# Reading a Charged, Greasy Surface: An Antibody Fv Against a SiaC Family Protein

How does a binder hold a surface that offers opposite charges and oily side chains side by side? The target is a SiaC family regulatory phosphoprotein domain-containing protein from Cytophagales. Its site is mostly helical. K73, R87 and R111 are basic, E83, E112, E114 and D118 are acidic, and L76, M77, L80, M108 and L116 offer hydrophobic surface. A binder here must match charges without burying any that lack a partner, and must also cover the greasy patches.

Target sequence: MLRPLHLERKPDTPAVKFDLNGTLSVAGRSLPENAESFYKPLIDWVDRYADTAEPAVTVLTIELEYFNSSSVKQILMILLKLEELHRKEGKEVQVIWSYNQDDELMEMKGREMESLIDLPFSMQAYSL

The binder is an antibody Fv, with residues numbered sequentially along each chain.

Starting design, heavy and light chains: VH: EVQLVESGGGLVKPGGSLKLSCTASGFTFSNTNMSWVRQTPEKRLEWVAFIYSDGGGTYYPDTVKGRFTISRDNAENTLYLQMSSLKSEDTAIYYCARGKSLSRGYWGLGTTLTVSS VL: DIQMTQSPSSLSASLGGRVTITCKASQDIDDSIAWYQHKPGKGPRLLIHYDDILLPGIPSRFSGSGSGRDYSFSISNLEPEDVATYYCLQFLEPGSFGAGTKLELK

This is the structural model for those sequences.
Amino acid sequence: MLRPLHLERKPDTPAVKFDLNGTLSVAGRSLPENAESFYKPLIDWVDRYADTAEPAVTVLTIELEYFNSSSVKQILMILLKLEELHRKEGKEVQVIWSYNQDDELMEMKGREMESLIDLPFSMQAYSL
Amino acid sequence: EVQLVESGGGLVKPGGSLKLSCTASGFTFSNTNMSWVRQTPEKRLEWVAFIYSDGGGTYYPDTVKGRFTISRDNAENTLYLQMSSLKSEDTAIYYCARGKSLSRGYWGLGTTLTVSS
Amino acid sequence: DIQMTQSPSSLSASLGGRVTITCKASQDIDDSIAWYQHKPGKGPRLLIHYDDILLPGIPSRFSGSGSGRDYSFSISNLEPEDVATYYCLQFLEPGSFGAGTKLELK
Repeated sequence: MLRPLHLERKPDTPAVKFDLNGTLSVAGRSLPENAESFYKPLIDWVDRYADTAEPAVTVLTIELEYFNSSSVKQILMILLKLEELHRKEGKEVQVIWSYNQDDELMEMKGREMESLIDLPFSMQAYSL
Repeated sequence: EVQLVESGGGLVKPGGSLKLSCTASGFTFSNTNMSWVRQTPEKRLEWVAFIYSDGGGTYYPDTVKGRFTISRDNAENTLYLQMSSLKSEDTAIYYCARGKSLSRGYWGLGTTLTVSS
Repeated sequence: DIQMTQSPSSLSASLGGRVTITCKASQDIDDSIAWYQHKPGKGPRLLIHYDDILLPGIPSRFSGSGSGRDYSFSISNLEPEDVATYYCLQFLEPGSFGAGTKLELK
């Protein structure tokens, strides 16, 4: 039985909130010592969610202040599994890339990530 | 279904100019970074231009920098490649593609540019 | 500029067999490599993204591995539809392709 996945934010790993109602979020900083180990529960959760999802609409919000190159592959794997869900009849997935309006590098990283996936991508700037 | 249709190729003399077009459907073009890639007569693949989804940045390899200009019209779902000062080595089939890692699935037929005196 | 050296230029292998293609980058590309299949009359098709991430709908008999400058692409249980030319592409900086590997069945 799939349960919500909630991880607390730490200095080097993001907060995670994956709920069965289709509200998914990753927020904070992603500098894990072993990205594969940190993200494996997230990838496994999304894989099971994509097979059994009841909500018609799933929204993933990514609001990272920073993430390293090893995290890129893991985030991409999450996005690709959600892309499979998006292709199912009656299902829709949206991605919100939330970034500080003054962080040009994080904006560019979001646009690069957008080019790697076939999902609706919304770039959302915020101010502090 | 994603479709990318290239057009505007032809025969041009060295030093000439030509503008290619690519019309897009089956995805949200205004959210998508785009590239032009070419296949040479020797069957090599070469990336020749990249543009961000909002048109905010463009990039070119040194072989075409200053001669080629990529642009887009998001209202018309159309990508362009303006080519000038054409050389015989620019002879190729030109494809448009999504992103830096290029399109997923099969590309279209491309459009052929031949540069010959 | 990053150069990609792809080997071999051609391969001949038996149905059901296994082949491996390599690409060596002139500098560390941090897994920023993709692998493409190209058949006559069609545009290239992306198979593997970011070194070892298999795209949706691509059979698991395709795989990638490597790190740093040295990368490999393998096809197991070869099928007739695998006859194609295969390319690597680095995308750490705006792209450069390997020269391609033509695969034929014996």

Structures and binding changes alike are judged by a structure prediction model; nothing here is measured in the lab.

In the starting model, the light chain sits over the helix around target K73, where its D31 and D52 form salt bridges with that lysine and its Y50 and I53 cover nearby hydrophobic side chains. The heavy chain reaches the acidic stretch: its R98 pairs with target D118 and its R104 with target E83. Each round mutates the template, the best design so far.

## 1. Heavy N33F with light L55I

Heavy N33F, in CDR-H1, and light L55I, in CDR-L2, are computed to be neutral together, so the template stays as it is. In the template, the N33 side chain hydrogen-bonds to the backbone of target R111. F33 cannot do this, but it packs against target E114 and S115 instead. Light residue 55 only grazes target L80, as leucine or as isoleucine. A plausible reading is that the new aromatic packing roughly repays the lost polar contact.

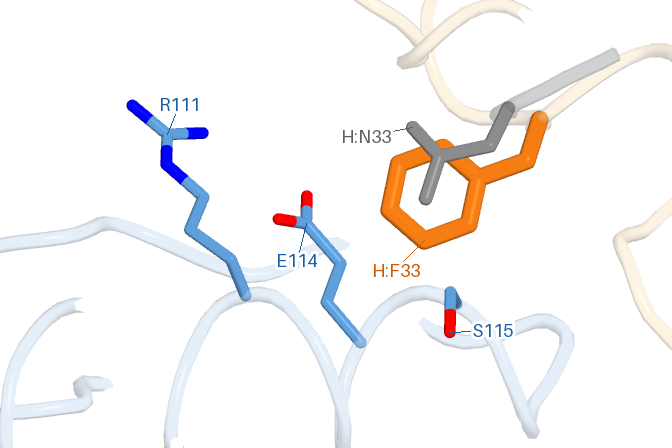
Heavy N33F near target R111, E114 and S115, with the old side chain in gray, the new one in orange and the target's residues in blue. Each close-up shows one of several predicted models, with close polar atoms joined by dashes; a bond that most other predictions lack is treated as absent in the text.

## 2. Heavy S53N with heavy R104F

Heavy S53N, in CDR-H2, and heavy R104F, in CDR-H3, are together expected to give a far weaker binder, and the template is kept. S53 hydrogen-bonds to target R111, while R104 forms a salt bridge with target E83, although target R87 brings a like charge close by. The model does not settle on a trustworthy placement for the variant, so its new contacts cannot be read. Phenylalanine carries no charge to pair with E83, which may contribute, but the pair leaves the blame undivided.

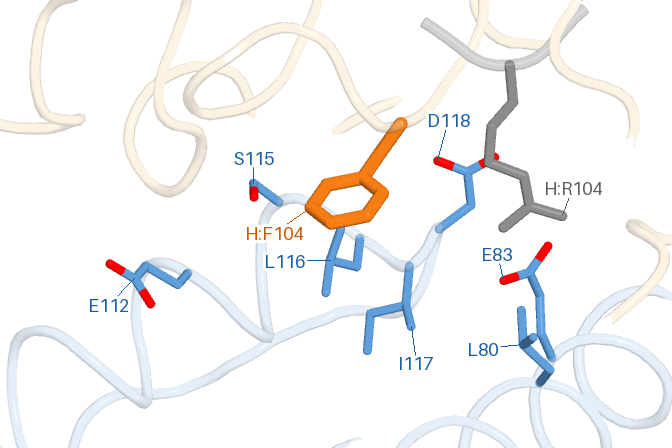
Heavy R104F near target L80, E83, E112, S115, L116, I117 and D118.

## 3. Light D31T with light P56N

The light-chain mutations D31T, in CDR-L1, and P56N, in CDR-L2, are computed to be highly unfavorable as a pair; the template does not change. D31 forms a salt bridge with target K73 and packs against it, and P56 packs on target E84. Threonine is neutral, so losing the charge pairing with K73 is a likely part of the problem. Since the variant's placement is uncertain, the share due to P56N stays open.

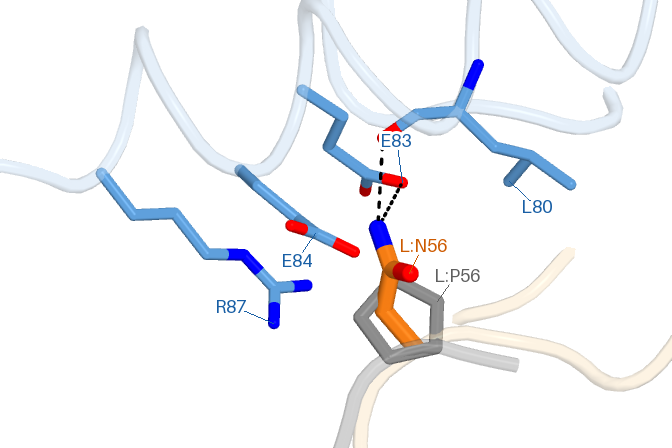
Light P56N near target L80, E83, E84 and R87.

## 4. Light D30N with light I53T

Light D30N, in CDR-L1, and light I53T, in CDR-L2, are expected to make a much weaker binder, and neither is carried forward. D30 hydrogen-bonds to target S69, and I53 packs on target K73, L76 and M77. Threonine is smaller and more polar than isoleucine, a poorer match for L76 and M77. That may explain some of the loss, but again the modelled variant has no reliable placement, and the two mutations are not separated.

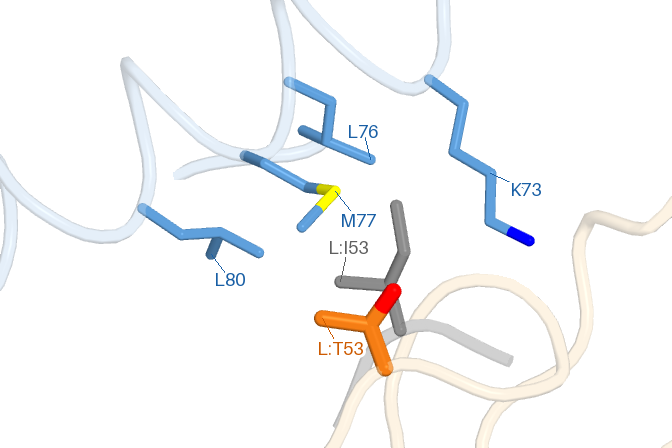
Light I53T near target K73, L76, M77 and L80.

## 5. Heavy T32I with heavy G57I

Heavy T32I, in CDR-H1, and heavy G57I, in CDR-H2, are together computed to be favorable, and both enter the template. T32 merely grazes target E114, whereas I32 packs on target E114 and S115. Residue 57 has no steady contact with the target before or after. The whole pose also shifts: heavy N31 and N33 gain hydrogen bonds to the target, while heavy Y52 gives up its packing on R111. The bulkier I32 probably helps by covering more surface, though the contribution of G57I is unknown.

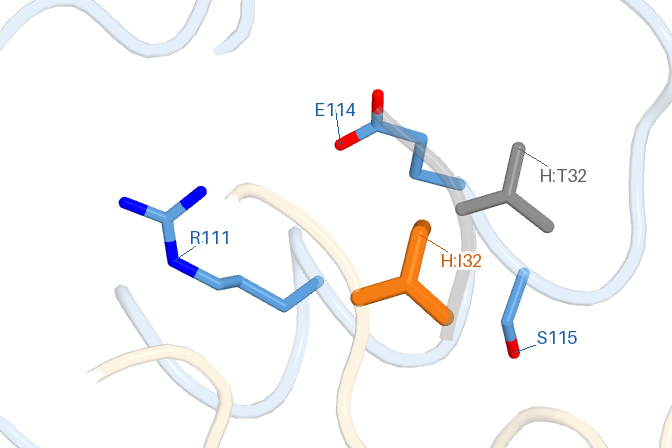
Heavy T32I near target R111, E114 and S115.

## 6. Heavy N33F with heavy G105R

Heavy N33F returns, now beside heavy G105R in CDR-H3, and the pair is expected to be a stronger binder; both mutations join the template. N33 gives up a hydrogen bond to target E112, and F33 packs on target M108. G105 has no steady contact, but R105 forms a salt bridge with target E83, hydrogen-bonds to the backbone of target L116 and packs on that leucine. Heavy R104 loses its own link to E83 as R105 takes over. The new charge pairing is a reasonable source of the gain, even with the like charge of target R87 nearby, but F33 may share in it.

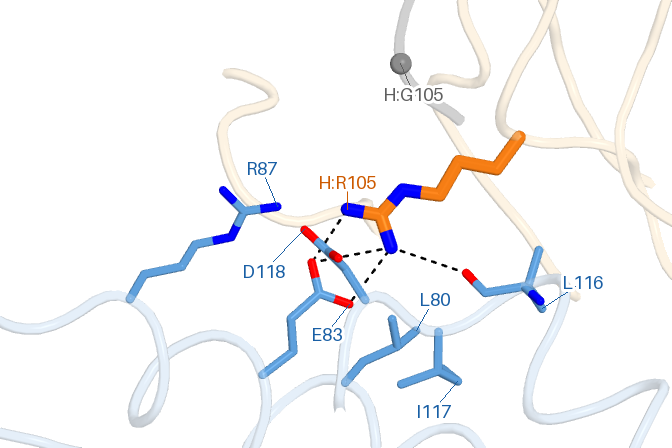
Heavy G105R near target L80, E83, R87, L116, I117 and D118.

## 7. Heavy S101Q

Heavy S101Q, a lone mutation in CDR-H3, is computed to be favorable and becomes part of the template. S101 hydrogen-bonds to target E112 through both its backbone and its side chain; Q101 keeps only the backbone bond. The credit belongs to this mutation, but the listed contacts do not explain it, since they show a loss and no gain.

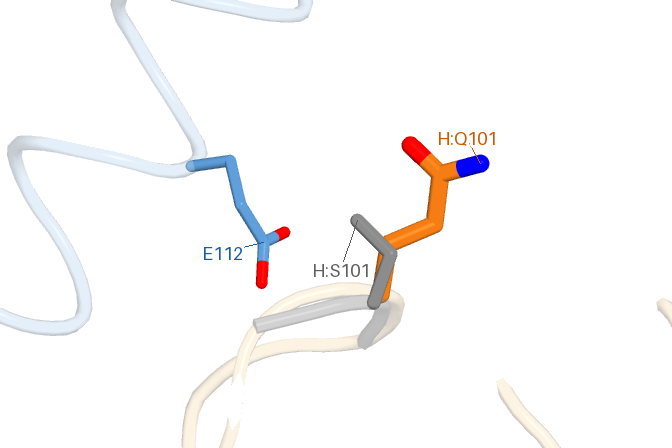
Heavy S101Q near target E112.

## 8. Heavy G99N with light P56K

Heavy G99N, in CDR-H3, and light P56K, in CDR-L2, are together expected to bind far more weakly, so the template stands. On paper the new contacts look attractive: N99 hydrogen-bonds to target D118, and K56 forms salt bridges with target D51 and E84. Yet the pose shifts, with F33 leaving target M108 and I32 leaving E114 and S115. One inference is that local polar gains do not repay the disturbed CDR-H1 packing. Which mutation causes the shift is unclear.

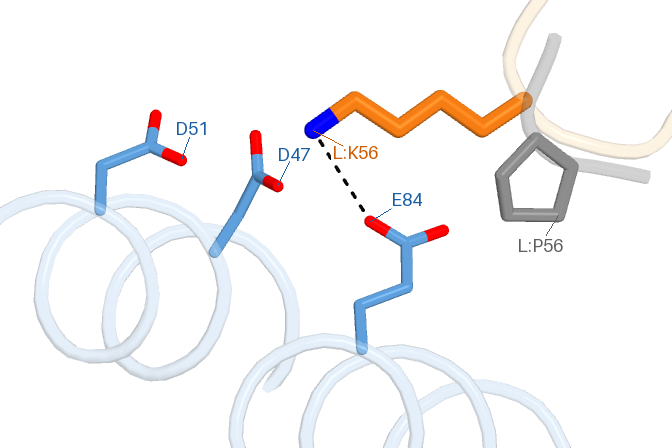
Light P56K near target D47, D51 and E84.

## 9. Heavy F33D with light Y50I

Heavy F33D, in CDR-H1, and light Y50I, in CDR-L2, are computed to be unfavorable as a pair, and the template is unchanged. F33 packs on target M108 and R111, while D33 has no steady contact at all. I50 still packs on target K73 and L76 but loses V72 and the backbone hydrogen bond to K73. A small, charged aspartate is a poor substitute for an aromatic ring beside M108, though Y50I may also contribute to the loss.

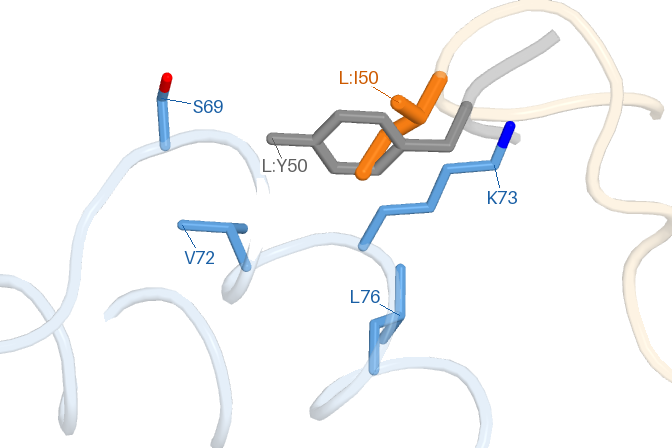
Light Y50I near target S69, V72, K73 and L76.

## 10. Heavy G99R with light Y50I

Light Y50I appears again, this time with heavy G99R in CDR-H3, and the combination is expected to be a far weaker binder; the template holds. G99 only brushes target E112 and S115, and Y50 makes the contacts described in the previous round. No dependable placement emerges for the variant, so its contacts say little. Arginine is much larger than glycine and may not fit at position 99, but with Y50I also present this remains a suspicion.

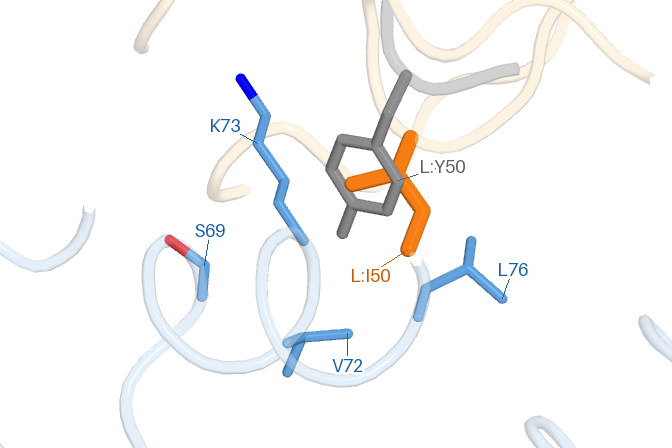
Light Y50I, here paired with heavy G99R, near target S69, V72, K73 and L76.

## 11. Heavy N31S with heavy K100G

Heavy N31S, in CDR-H1, and heavy K100G, in CDR-H3, are computed to be unfavorable together and are not kept. N31 only touches the edges of target R111 and E114, while S31 packs on target P120. K100 has a backbone hydrogen bond to target E112; G100 instead bonds backbone to backbone with target I117. Heavy Y52 also loses its packing on M108. Glycine's added flexibility may loosen the CDR-H3 loop, but the pair does not isolate that effect.

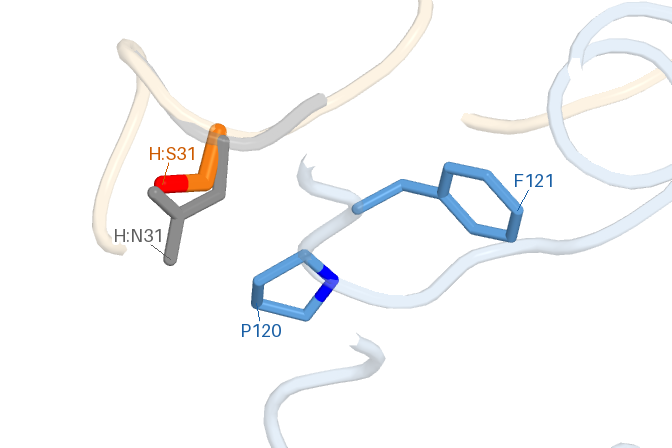
Heavy N31S near target P120 and F121.

## 12. Heavy S53N with heavy R104F

The pair from round 2, heavy S53N and heavy R104F, is now expected to be a stronger binder, and both mutations are carried forward. The setting has changed. In this template R104 has no steady target contact, because R105 holds the salt bridge with E83, and S53 only skims target R111. Replacing R104 therefore sacrifices no charge pairing, which likely explains why the mutation is tolerated here. F33 and Q101 gain packing on target E112, while Y52 loses M108. How the benefit divides between the two mutations is unknown.

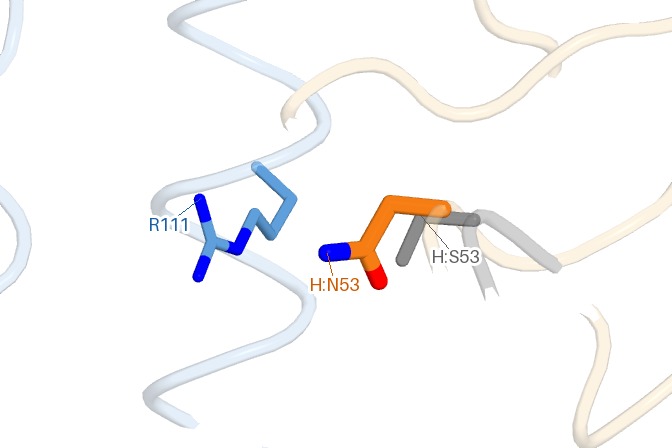
Heavy S53N near target R111.

## 13. Heavy K100Y

Heavy K100Y, alone in CDR-H3, is computed to make little difference, and the template keeps K100. The lysine's backbone hydrogen bond to target E112 disappears, and Y100 scarcely meets that residue. Elsewhere, heavy L102 gains a backbone hydrogen bond to E112 and N31 gains one to E114, while R98 loses its packing on S115. Gains and losses seem to offset each other, so the side chain at position 100 appears to matter little.

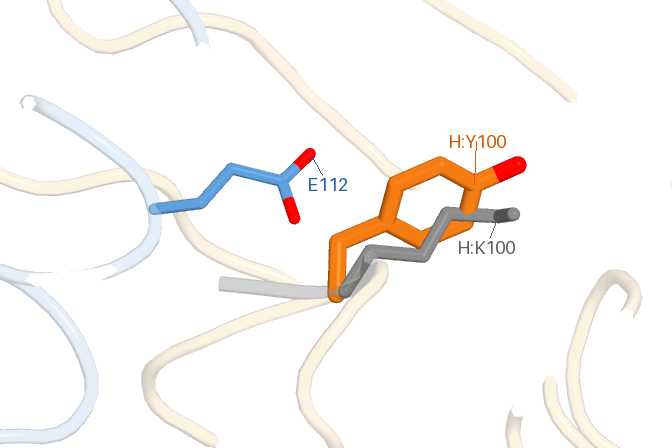
Heavy K100Y near target E112.

## 14. Heavy R105I with heavy Y106H

Heavy R105I and heavy Y106H, neighbors in CDR-H3, are together expected to be a far weaker binder, so the template remains. R105 holds the salt bridge with target E83 and a hydrogen bond to the backbone of L116. I105 keeps only hydrophobic packing, on L116 and I117. H106 does gain a hydrogen bond to target D118, where Y106 had only slight contact. An uncharged isoleucine cannot pair with E83, the likeliest reason for the drop, though Y106H is not cleared.

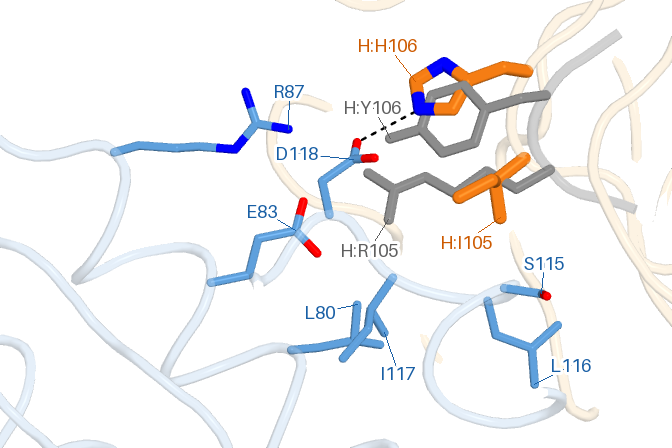
Heavy R105I and Y106H near target L80, E83, R87, S115, L116, I117 and D118.

## The resulting design

The best design is the template that emerges from round 12. It carries heavy T32I, N33F, S53N, G57I, S101Q, R104F and G105R, with the light chain unchanged, and is predicted to bind far more strongly than the start.

Final design, heavy and light chains: VH: EVQLVESGGGLVKPGGSLKLSCTASGFTFSNIFMSWVRQTPEKRLEWVAFIYNDGGITYYPDTVKGRFTISRDNAENTLYLQMSSLKSEDTAIYYCARGKQLSFRYWGLGTTLTVSS VL: DIQMTQSPSSLSASLGGRVTITCKASQDIDDSIAWYQHKPGKGPRLLIHYDDILLPGIPSRFSGSGSGRDYSFSISNLEPEDVATYYCLQFLEPGSFGAGTKLELK

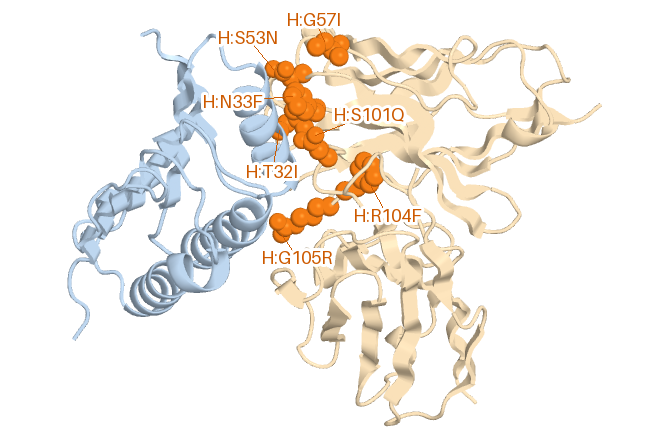
The whole final complex, with the target in pale blue, the binder in pale orange and the side chains that differ from the start as orange spheres.

## What this target wants from a binder

On the heavy chain, the predictions favor hydrophobic side chains in CDR-H1: isoleucine at 32 against target E114 and S115, and phenylalanine at 33 near M108. F33 is neutral in one setting and part of a gain in another, so its value depends on context. In CDR-H3, they favor an arginine at 105 to pair with target E83. One arginine there seems to be enough, since R104 becomes replaceable once R105 is in place. Glutamine at 101 is the clearest single gain, though its cause is unexplained. Position 100 accepts lysine or tyrosine about equally.

On the light chain, the predictions favor keeping the original residues. D31 and D52 offer negative charge to target K73, Y50 and I53 cover the hydrophobic helix face, and P56 packs on L80. D52 is never varied, and every light-chain change is tested alongside another mutation, so these positions are supported rather than proven.

What to avoid follows the same chemistry, with the same doubt wherever mutations came in pairs: giving up the charge partners of K73 or E83, putting a charge at heavy 33, trimming the hydrophobic cover at light 50 and 53, and replacing G99, where both larger residues accompany large predicted losses. Above all, a new salt bridge or hydrogen bond is not a gain in itself if the rest of the interface has to move to make it.